Designing an antibody Fv against a Burkholderiales DUF3168 protein

This site poses a problem of mixed chemistry. Its strands and loops set acidic side chains and exposed backbone beside nonpolar valines and prolines, so a binder has to cover greasy patches without leaving polar groups unpartnered. The target is a DUF3168 domain-containing protein from Burkholderiales, possibly just one domain of it. Every structure and outcome described here is computed, not measured.

Target sequence: MASAESVTYGALKALAGGRVYPDVAPASPVKPYIVYQSVGGTDETTFDGADTLQNSRMQVSVWSISRSEAASIIKQVRAALTAEPVQGVPIGAPVSVYEDDTKLYGSQQDFSIWYQE

Starting Fv: VH: QVHLVQSGSELKKPGASVKVSCKASGYTLTNFYIKWVRQAPGQGLEWMGWINPDTGEPAYAQGFTGRFVFSLDTSVDTAFLEISSLKTEDTGIYYCATKEIIRHKGKWVLIFSGAVWGRGTLVTVSS VL: QSVLTQPPSASGTPGQSVNISCSGSSSNIGRNYVYWYQQLPGTAPKLLIYRDDERLSGVPDRFSGSKSDTSASLAISGLRSEDEADYYCATNGSDKTAMLFGGGTKLTVL

Folding the sequences together gives this model.
Amino acid sequence: MASAESVTYGALKALAGGRVYPDVAPASPVKPYIVYQSVGGTDETTFDGADTLQNSRMQVSVWSISRSEAASIIKQVRAALTAEPVQGVPIGAPVSVYEDDTKLYGSQQDFSIWYQE
Amino acid sequence: QVHLVQSGSELKKPGASVKVSCKASGYTLTNFYIKWVRQAPGQGLEWMGWINPDTGEPAYAQGFTGRFVFSLDTSVDTAFLEISSLKTEDTGIYYCATKEIIRHKGKWVLIFSGAVWGRGTLVTVSS
Amino acid sequence: QSVLTQPPSASGTPGQSVNISCSGSSSNIGRNYVYWYQQLPGTAPKLLIYRDDERLSGVPDRFSGSKSDTSASLAISGLRSEDEADYYCATNGSDKTAMLFGGGTKLTVL
Repeated sequence: MASAESVTYGALKALAGGRVYPDVAPASPVKPYIVYQSVGGTDETTFDGADTLQNSRMQVSVWSISRSEAASIIKQVRAALTAEPVQGVPIGAPVSVYEDDTKLYGSQQDFSIWYQE
Repeated sequence: QVHLVQSGSELKKPGASVKVSCKASGYTLTNFYIKWVRQAPGQGLEWMGWINPDTGEPAYAQGFTGRFVFSLDTSVDTAFLEISSLKTEDTGIYYCATKEIIRHKGKWVLIFSGAVWGRGTLVTVSS
Repeated sequence: QSVLTQPPSASGTPGQSVNISCSGSSSNIGRNYVYWYQQLPGTAPKLLIYRDDERLSGVPDRFSGSKSDTSASLAISGLRSEDEADYYCATNGSDKTAMLFGGGTKLTVL
């Protein structure tokens, strides 16, 4: 059975040169990189022991020294997570940011991800 | 339920090494990352990093990229923190934590922030 | 020092309300989800609040979380003696290379 994190990683693992990290990236990572993080779930009715379909709200962040690269990678993230087999649903629009301390451009978006235990 | 059982207190001299264990039960380690957090005496919580149970790859926070080694033995569902060349400032409680699939509002959810914590291992480094 | 600033102490009497603040920046608190932990004396931290304002199952509804662009707050109403603990806020760092914890607030129930 898969987890929300394993489903997400499987869809994203070829992006950003394979630099796809759960929860927190290592210190001083090579750019670009992606961080994904489960931040809860959405409504779903539980069933007697047989129901394995679950939901996770997955936040995905892309970091790059280039605004255009960050924008390109978040589009690829959306494409990968909305396609088969994941068929996730974007929540809101991606947010673009600049971090002055690290001189990095970021793009971040939440997704509703369904997965089976 | 996932439970994390940590090894007992350690008393060490500067320059020695210590290896703290964190045994998971209820789920196998291959499903959840093991996170490490330090708490020095009278201080707050400090993020150390995590280890990926599927690949064995660790990620270390800034300041923990040297003498600190995360490892695991998936055959016994146990994660380890090893600290070499111990210094007196390494004194503190070392927690392991992981995510838990919990029931919330009639749903099963996975929570990032470490819903399950071990009880901590006190490491005292003293001359 | 801690990037997330909490008052070192707070106090109240049983039955009253208390707020514990957590000050950061738009790049951490404003962009990332906030978590709150309770640490009773001699025990491991226990998650209370995730995703800014969601209570973990089993957490009494007298605990509530909220945030603005640069700060977060944990409110405890109907204060009880068992609420005496250290409270920590947490969120991701601005570039997701760290998990940040506040310095902690020691709550005393008088």

HC and LC mark residues of the binder's heavy and light chains, numbered sequentially along each chain; all other residues are the target's. Each variant is built on and compared with the incumbent, the best design so far.

What's the verdict on HC Tyr33Trp/LC Arg31Lys? Very unfavourable, with much weaker predicted binding. In the incumbent, HC Tyr33 in CDR-H1 rests on Pro22, while LC Arg31 in CDR-L1 lies against Val97, forms a salt bridge with Glu99 and hydrogen-bonds through its backbone to Gln108. The variant cannot be placed reliably on the target. Tryptophan may be too bulky, or lysine a poor substitute for arginine's broad charged tip.

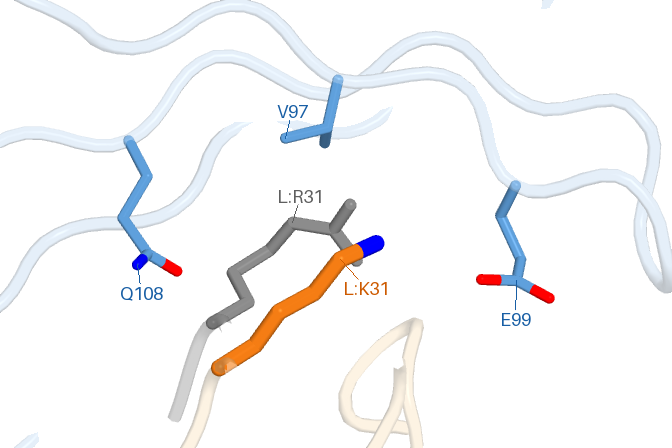
LC Arg31Lys near Val97, Glu99 and Gln108, with the old side chain gray, the new one orange and target residues blue. Only one of the repeated predictions is pictured each time, with dashes for its possible hydrogen bonds; the text follows the consensus of the predictions, so the two can differ.

Is HC Trp50Leu/LC Lys96Ser better, worse or a tie? Far worse, by prediction. HC Trp50 in CDR-H2 covers Pro22 and hydrogen-bonds to the Val24 backbone. LC Lys96 in CDR-L3 pairs backbones with Ala25, lies along Val35 and Ser61, and hydrogen-bonds to Gln37 and Gln59. No dependable pose emerges, plausibly because both replacements shed surface and leucine cannot donate the indole's hydrogen bond.

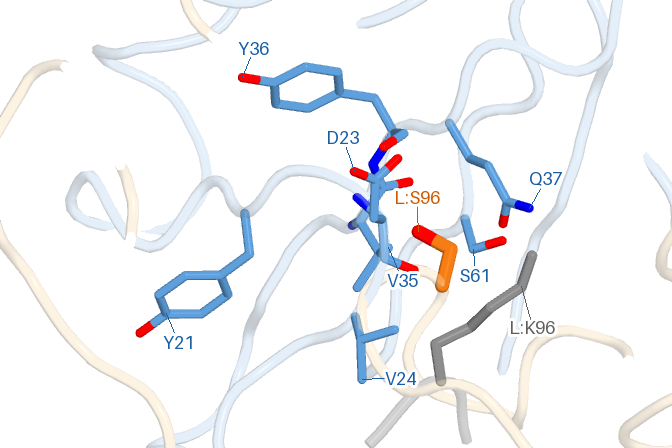
LC Lys96Ser laid onto the earlier pose, near Asp23, Val35, Gln37 and Ser61.

Does LC Arg51Tyr/LC Lys96Arg make this a better binder? No, it is predicted to make a much worse one. LC Arg51 in CDR-L2 sits close to the like charge of Arg57, but it also packs against that residue and Val39 and hydrogen-bonds to the Val39 backbone. Tyrosine would remove the repulsion yet might lose that bond, and arginine at LC 96 may fit poorly beside Val35. Without a credible pose, neither idea can be checked.

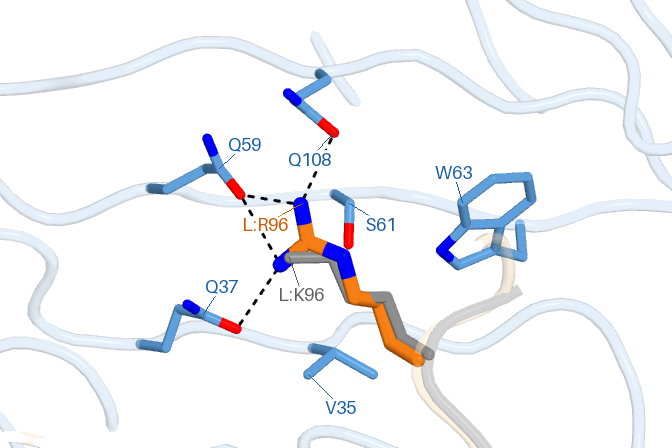
LC Lys96Arg among Val35, Gln37, Gln59 and Trp63.

Does HC Tyr33Met/HC Trp108Phe affect how the binder holds the target? It doesn't appear to: predicted binding is about the same. Methionine keeps the Pro22 contact, and HC 108 in CDR-H3 trades Gln54 for Asp43 and Thr45. HC Trp50 gains contact with Tyr21, while LC Lys96 loses its bond to Gln37. Neither original ring seems indispensable, and the incumbent stays.

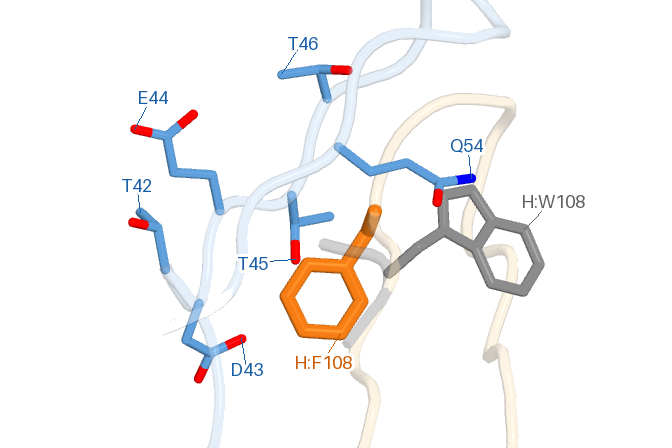
HC Trp108Phe beside Asp43, Thr45 and Gln54.

Would LC Ser27Tyr/LC Asn92Lys be a stronger or a weaker candidate? Much weaker, the prediction suggests. LC Ser27 in CDR-L1 only grazes Glu99, whereas LC Asn92 in CDR-L3 hydrogen-bonds to Gln37 and the Asp23 backbone. The variant's position is uncertain. A long lysine may be unable to reproduce the short amide's bonds, though the tyrosine could also be at fault.

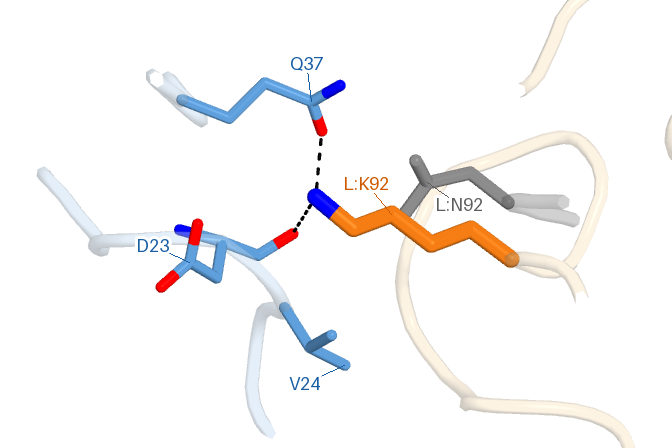
LC Asn92Lys near Asp23, Val24 and Gln37.

Would you expect LC Arg31Leu/LC Thr97Ile to destabilise the complex? Yes, it is predicted to be greatly destabilised. Leucine cannot keep the arginine's salt bridge to Glu99, and isoleucine puts a larger, wholly nonpolar group where LC Thr97 in CDR-L3 meets Pro29. No convincing pose results. Both variants lacking LC Arg31 fare badly, though each carries a second replacement.

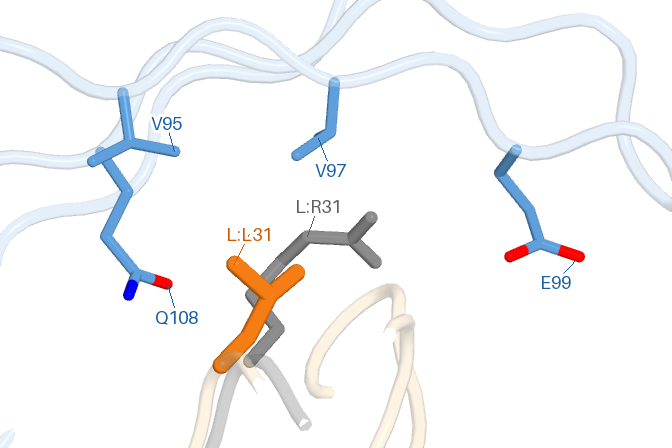
LC Arg31Leu near Val97, Glu99 and Gln108.

What's the verdict on HC Tyr33Thr/LC Ser94Gly? Favourable: predicted binding improves. Threonine still packs on Pro22 and adds a hydrogen bond to Asp23, which suits a short hydroxyl side chain. In CDR-L3, the serine's packing on Glu99 gives way to glycine's faint contact with Glu99 and Trp63. HC Phe32 gains Ser3 and Glu5, and HC Trp50 gains Tyr21, while LC Lys96 loses Gln37 and Ser61. The credit cannot be divided, and both replacements pass into the new incumbent.

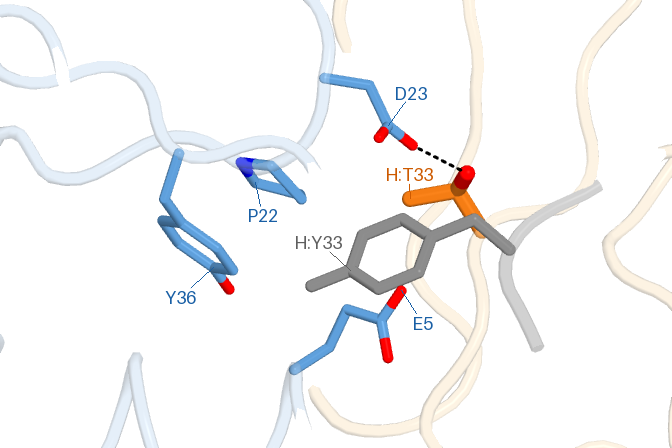
HC Tyr33Thr beside Pro22 and Asp23.

Does HC Arg103Lys/LC Asp95Trp come out better, worse or tied? Far worse, as modelled. HC Arg103 in CDR-H3 has no lasting target contact in this incumbent, and LC Asp95 in CDR-L3 hydrogen-bonds through its backbone to the target's Tyr33. The variant finds no reliable pose. Exchanging a small acid for a large indole is the more drastic change and might dislodge that backbone.

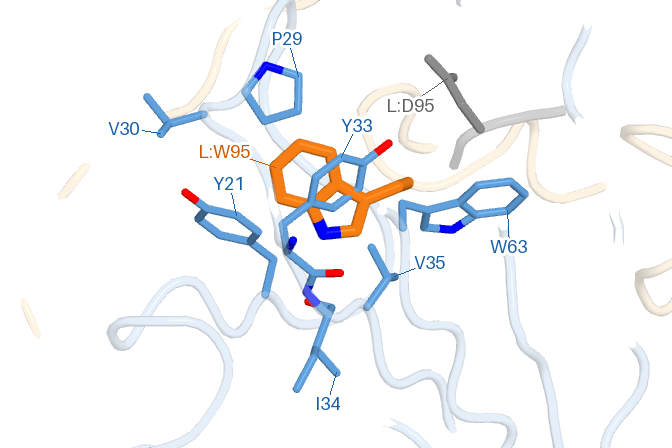
LC Asp95Trp laid onto the earlier pose, near the target's Pro29, Tyr33 and Trp63.

Does LC Asp95Trp/LC Ala98Leu make a better binder? No, a far worse one is predicted. The tryptophan now accompanies a leucine in place of LC Ala98, which just brushes Val24, and again the pose is unresolved. The shared tryptophan is the natural suspect, although leucine could crowd CDR-L3 too.

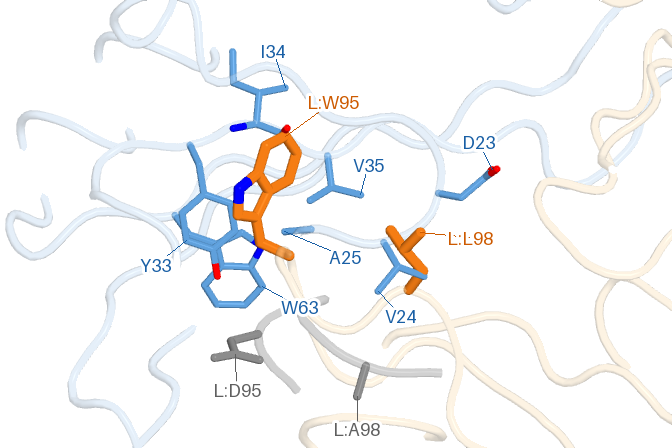
LC Asp95Trp/LC Ala98Leu laid onto the earlier pose, near the target's Val24, Tyr33 and Trp63.

Does HC Trp108Thr/LC Lys96Phe affect binding? It seems to: computed binding improves. HC Trp108, which in this incumbent lies on Met1 and Glu117, becomes a threonine that packs on Asp43 and hydrogen-bonds to the Glu44 backbone. Phenylalanine keeps the lysine's backbone pairing with Ala25 and its contacts with Val35 and Trp63, and packs against Gln59 instead of hydrogen-bonding to it.

A ring plausibly suits this partly nonpolar patch better than the serine or arginine tried earlier, though none is tested alone. HC Arg103 also gains a salt bridge to Glu117 and LC Asp95 meets Thr102, while HC Trp50 leaves Tyr21. This variant becomes the incumbent.

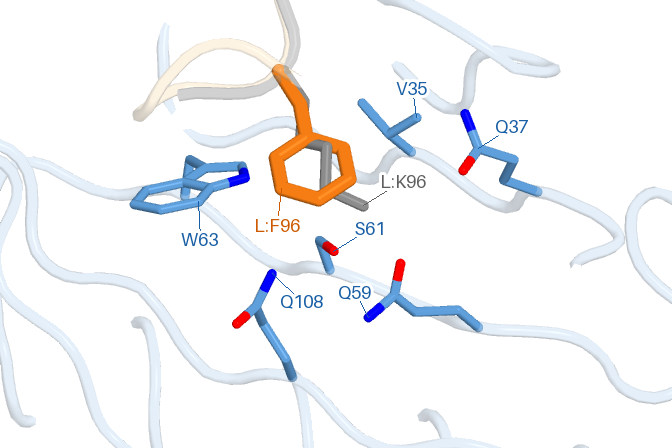
LC Lys96Phe among Val35, Gln59 and Trp63.

Would LC Tyr50Ala/LC Ala98Pro be a stronger or a weaker candidate? Much weaker, it seems from the model. LC Tyr50, a framework residue, lies on Gly40, where the lack of a side chain lets a ring approach the backbone. Alanine would give up that cover, and proline near Val24 could distort CDR-L3. No trustworthy pose is available to separate these effects.

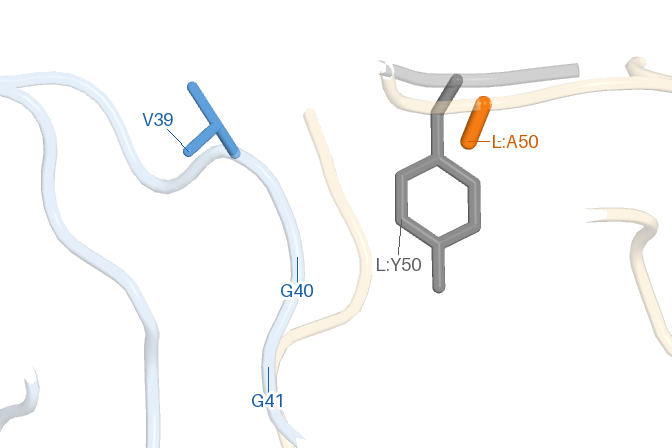
LC Tyr50Ala laid onto the earlier pose, beside Val39, Gly40 and Gly41.

Would you expect HC Asn31Asp/LC Thr97Pro to destabilise the complex? Yes, severe destabilisation is predicted. HC Asn31 in CDR-H1 only skims Met1 and Ser3, and LC Thr97 rests on Pro29. The variant cannot be confidently positioned. Aspartate adds negative charge against an acidic target, while proline may strain the neighbouring backbone pairing between LC Phe96 and Ala25.

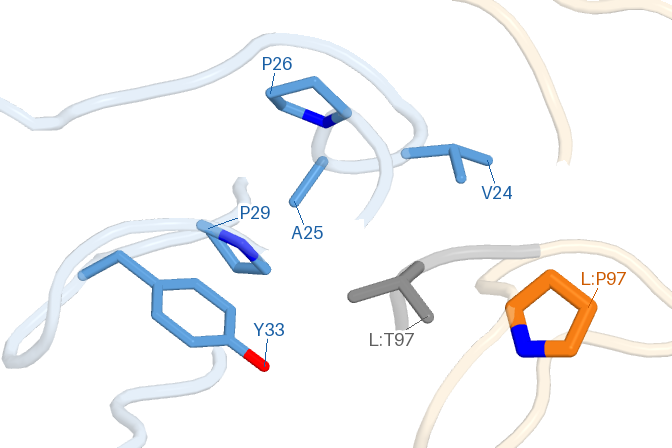
LC Thr97Pro laid onto the earlier pose, near Ala25, Pro26 and Pro29.

What's the verdict on HC Ile111His/LC Ser27Lys? Neutral, with predicted binding essentially unchanged. Lysine, replacing a serine that hardly reaches Glu99, forms salt bridges with Asp100 and Asp101, and HC Trp50 regains Tyr21. However, histidine in CDR-H3 loses the isoleucine's packing on Tyr115. The salt bridges from HC Lys99 to Asp23 and LC Arg31 to Glu99 also go, as does the LC Asp95 contact with Thr102. Gains and losses appear to cancel, and the incumbent is kept.

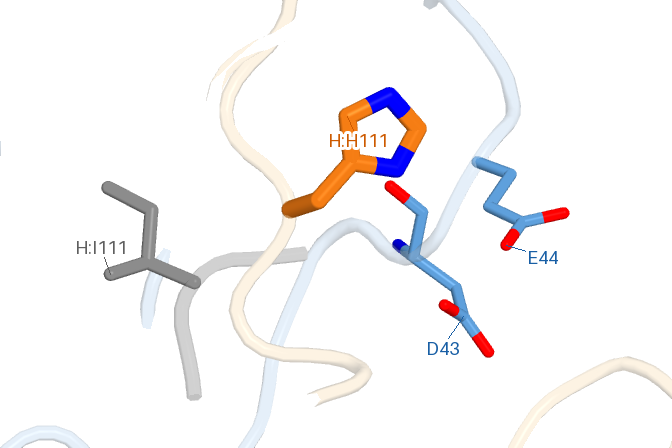
HC Ile111His near Asp43 and Glu44, with the old binder laid onto the new pose.

Is HC Gly106Glu/LC Thr97Val better, worse or a tie? Worse, according to the prediction. HC Gly106 in CDR-H3 has only a glancing contact with Phe47, and glutamate makes no consistent one. Valine keeps the Pro29 contact, and HC Trp50 picks up Tyr21. These contacts do not explain the decline; lost glycine flexibility, added charge or the missing threonine hydroxyl might.

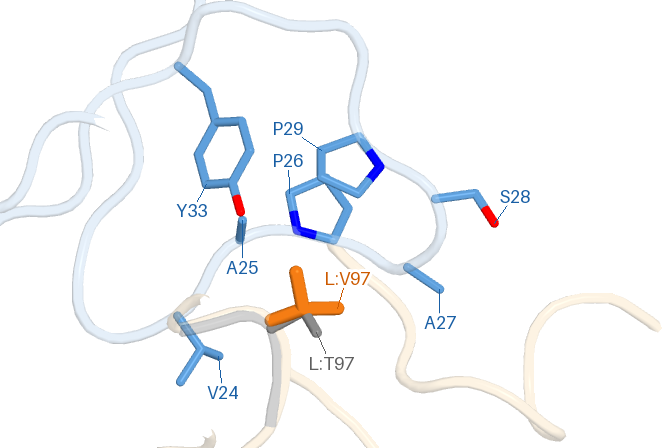
LC Thr97Val near Pro26, Ala27 and Pro29.

Does HC Ser113Gln/LC Gly94Ser make a better binder? No, the model gives a much worse one. Restoring serine at LC 94 restores packing on Glu99, while HC 113 in CDR-H3 swaps slight contacts with Asp23 and Ser38 for an equally slight one with Gln37. HC Lys35 stops packing on Asp23, and HC Arg103 loses its salt bridge to Glu117. The result fits a preference for glycine at LC 94, but the larger glutamine may be responsible.

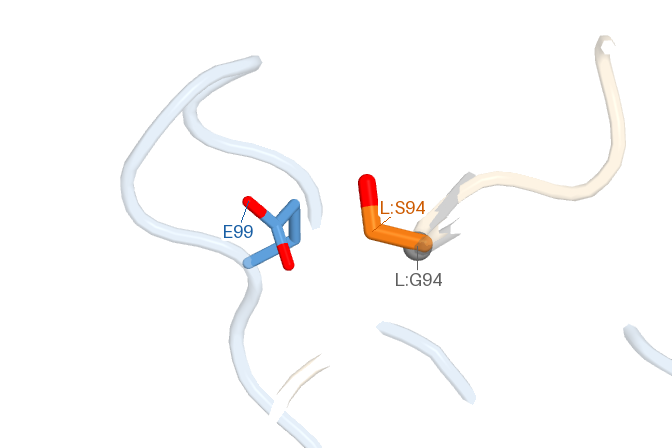
LC Gly94Ser beside Glu99.

Does HC Lys35Asn/LC Asn92Thr affect binding? It seems to: predicted binding weakens sharply. HC Lys35 in CDR-H1 packs against Asp23 and forms a salt bridge with it, which a short, neutral asparagine cannot do. LC Asn92 by now only brushes Asp23, Val24 and Gln37. The lost charge pair is the likelier cause, but no firm pose emerges to support that.

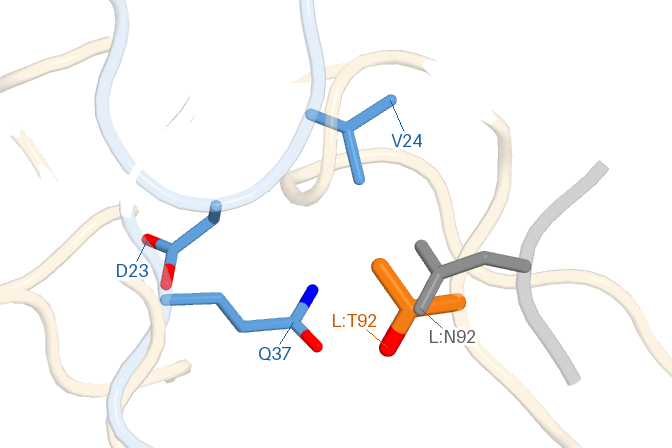
LC Asn92Thr laid onto the earlier pose, near Asp23, Val24 and Gln37.

Would LC Tyr35Phe/LC Gly94Ile be a stronger or a weaker candidate? Far weaker, by prediction. LC Tyr35 in CDR-L1 lightly touches Gln37 and Val39, whereas phenylalanine holds no steady contact. Isoleucine packs on Glu99, but the pose shifts, costing HC Trp50 its bond to the Pro22 backbone and HC Lys99 its salt bridge to Asp23. A side chain at LC 94 may push the binder out of register, though the missing tyrosine hydroxyl could matter too.

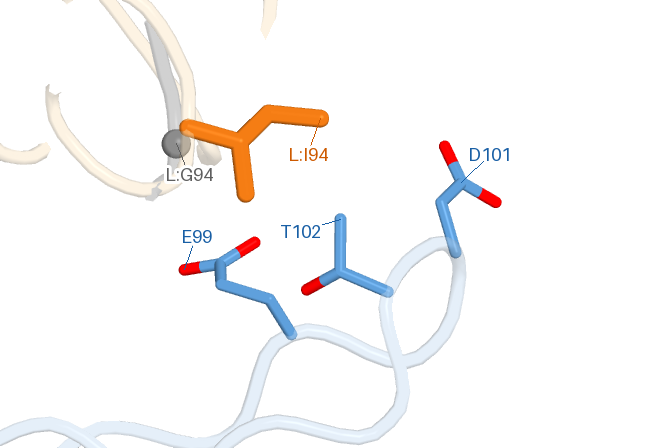
LC Gly94Ile near Glu99, Asp101 and Thr102.

The best design overall carries HC Tyr33Thr/HC Trp108Thr/LC Ser94Gly/LC Lys96Phe. It is predicted to bind far better than the starting Fv, with a confidently modelled interface.

Final Fv: VH: QVHLVQSGSELKKPGASVKVSCKASGYTLTNFTIKWVRQAPGQGLEWMGWINPDTGEPAYAQGFTGRFVFSLDTSVDTAFLEISSLKTEDTGIYYCATKEIIRHKGKTVLIFSGAVWGRGTLVTVSS VL: QSVLTQPPSASGTPGQSVNISCSGSSSNIGRNYVYWYQQLPGTAPKLLIYRDDERLSGVPDRFSGSKSDTSASLAISGLRSEDEADYYCATNGGDFTAMLFGGGTKLTVL

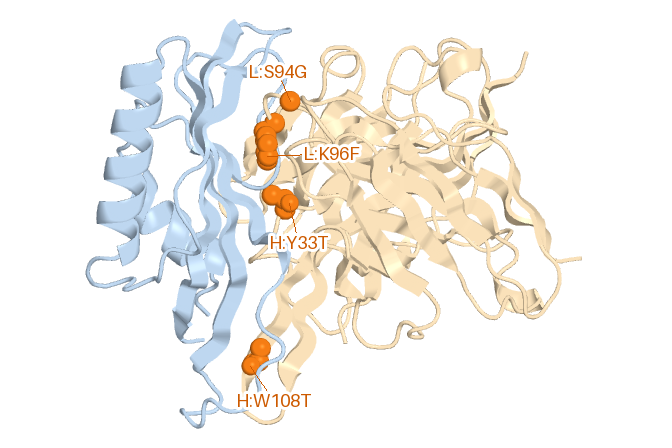
The whole final complex, with the target pale blue, the binder pale orange and side chains that differ from the start as orange spheres.

So what does this target want from a binder? The predictions favour positive partners for its acids: HC Lys35 and HC Lys99 at Asp23, the latter also at Glu5, LC Arg31 at Glu99 and HC Arg103 at Glu117. They favour aromatic cover from HC Trp47 and HC Trp50 on the Pro22 to Val24 stretch, LC Phe96 on Val35 and Trp63, and LC Tyr50 on Gly40. Hydrogen bonds come from small threonines at HC 33 and HC 108, from LC Tyr33 to Arg57 and Asp110, and from LC Arg51 to the Val39 backbone.

The predictions also favour glycine at LC 94 and threonine at LC 97, with the CDR-L3 backbone bonded to Ala25 and the target's Tyr33. They argue against bulk at LC 94 and LC 95, proline at LC 97 or LC 98, and removing the charges that face Asp23 and Glu99. Because every variant pairs two replacements, these preferences for single positions remain inferences.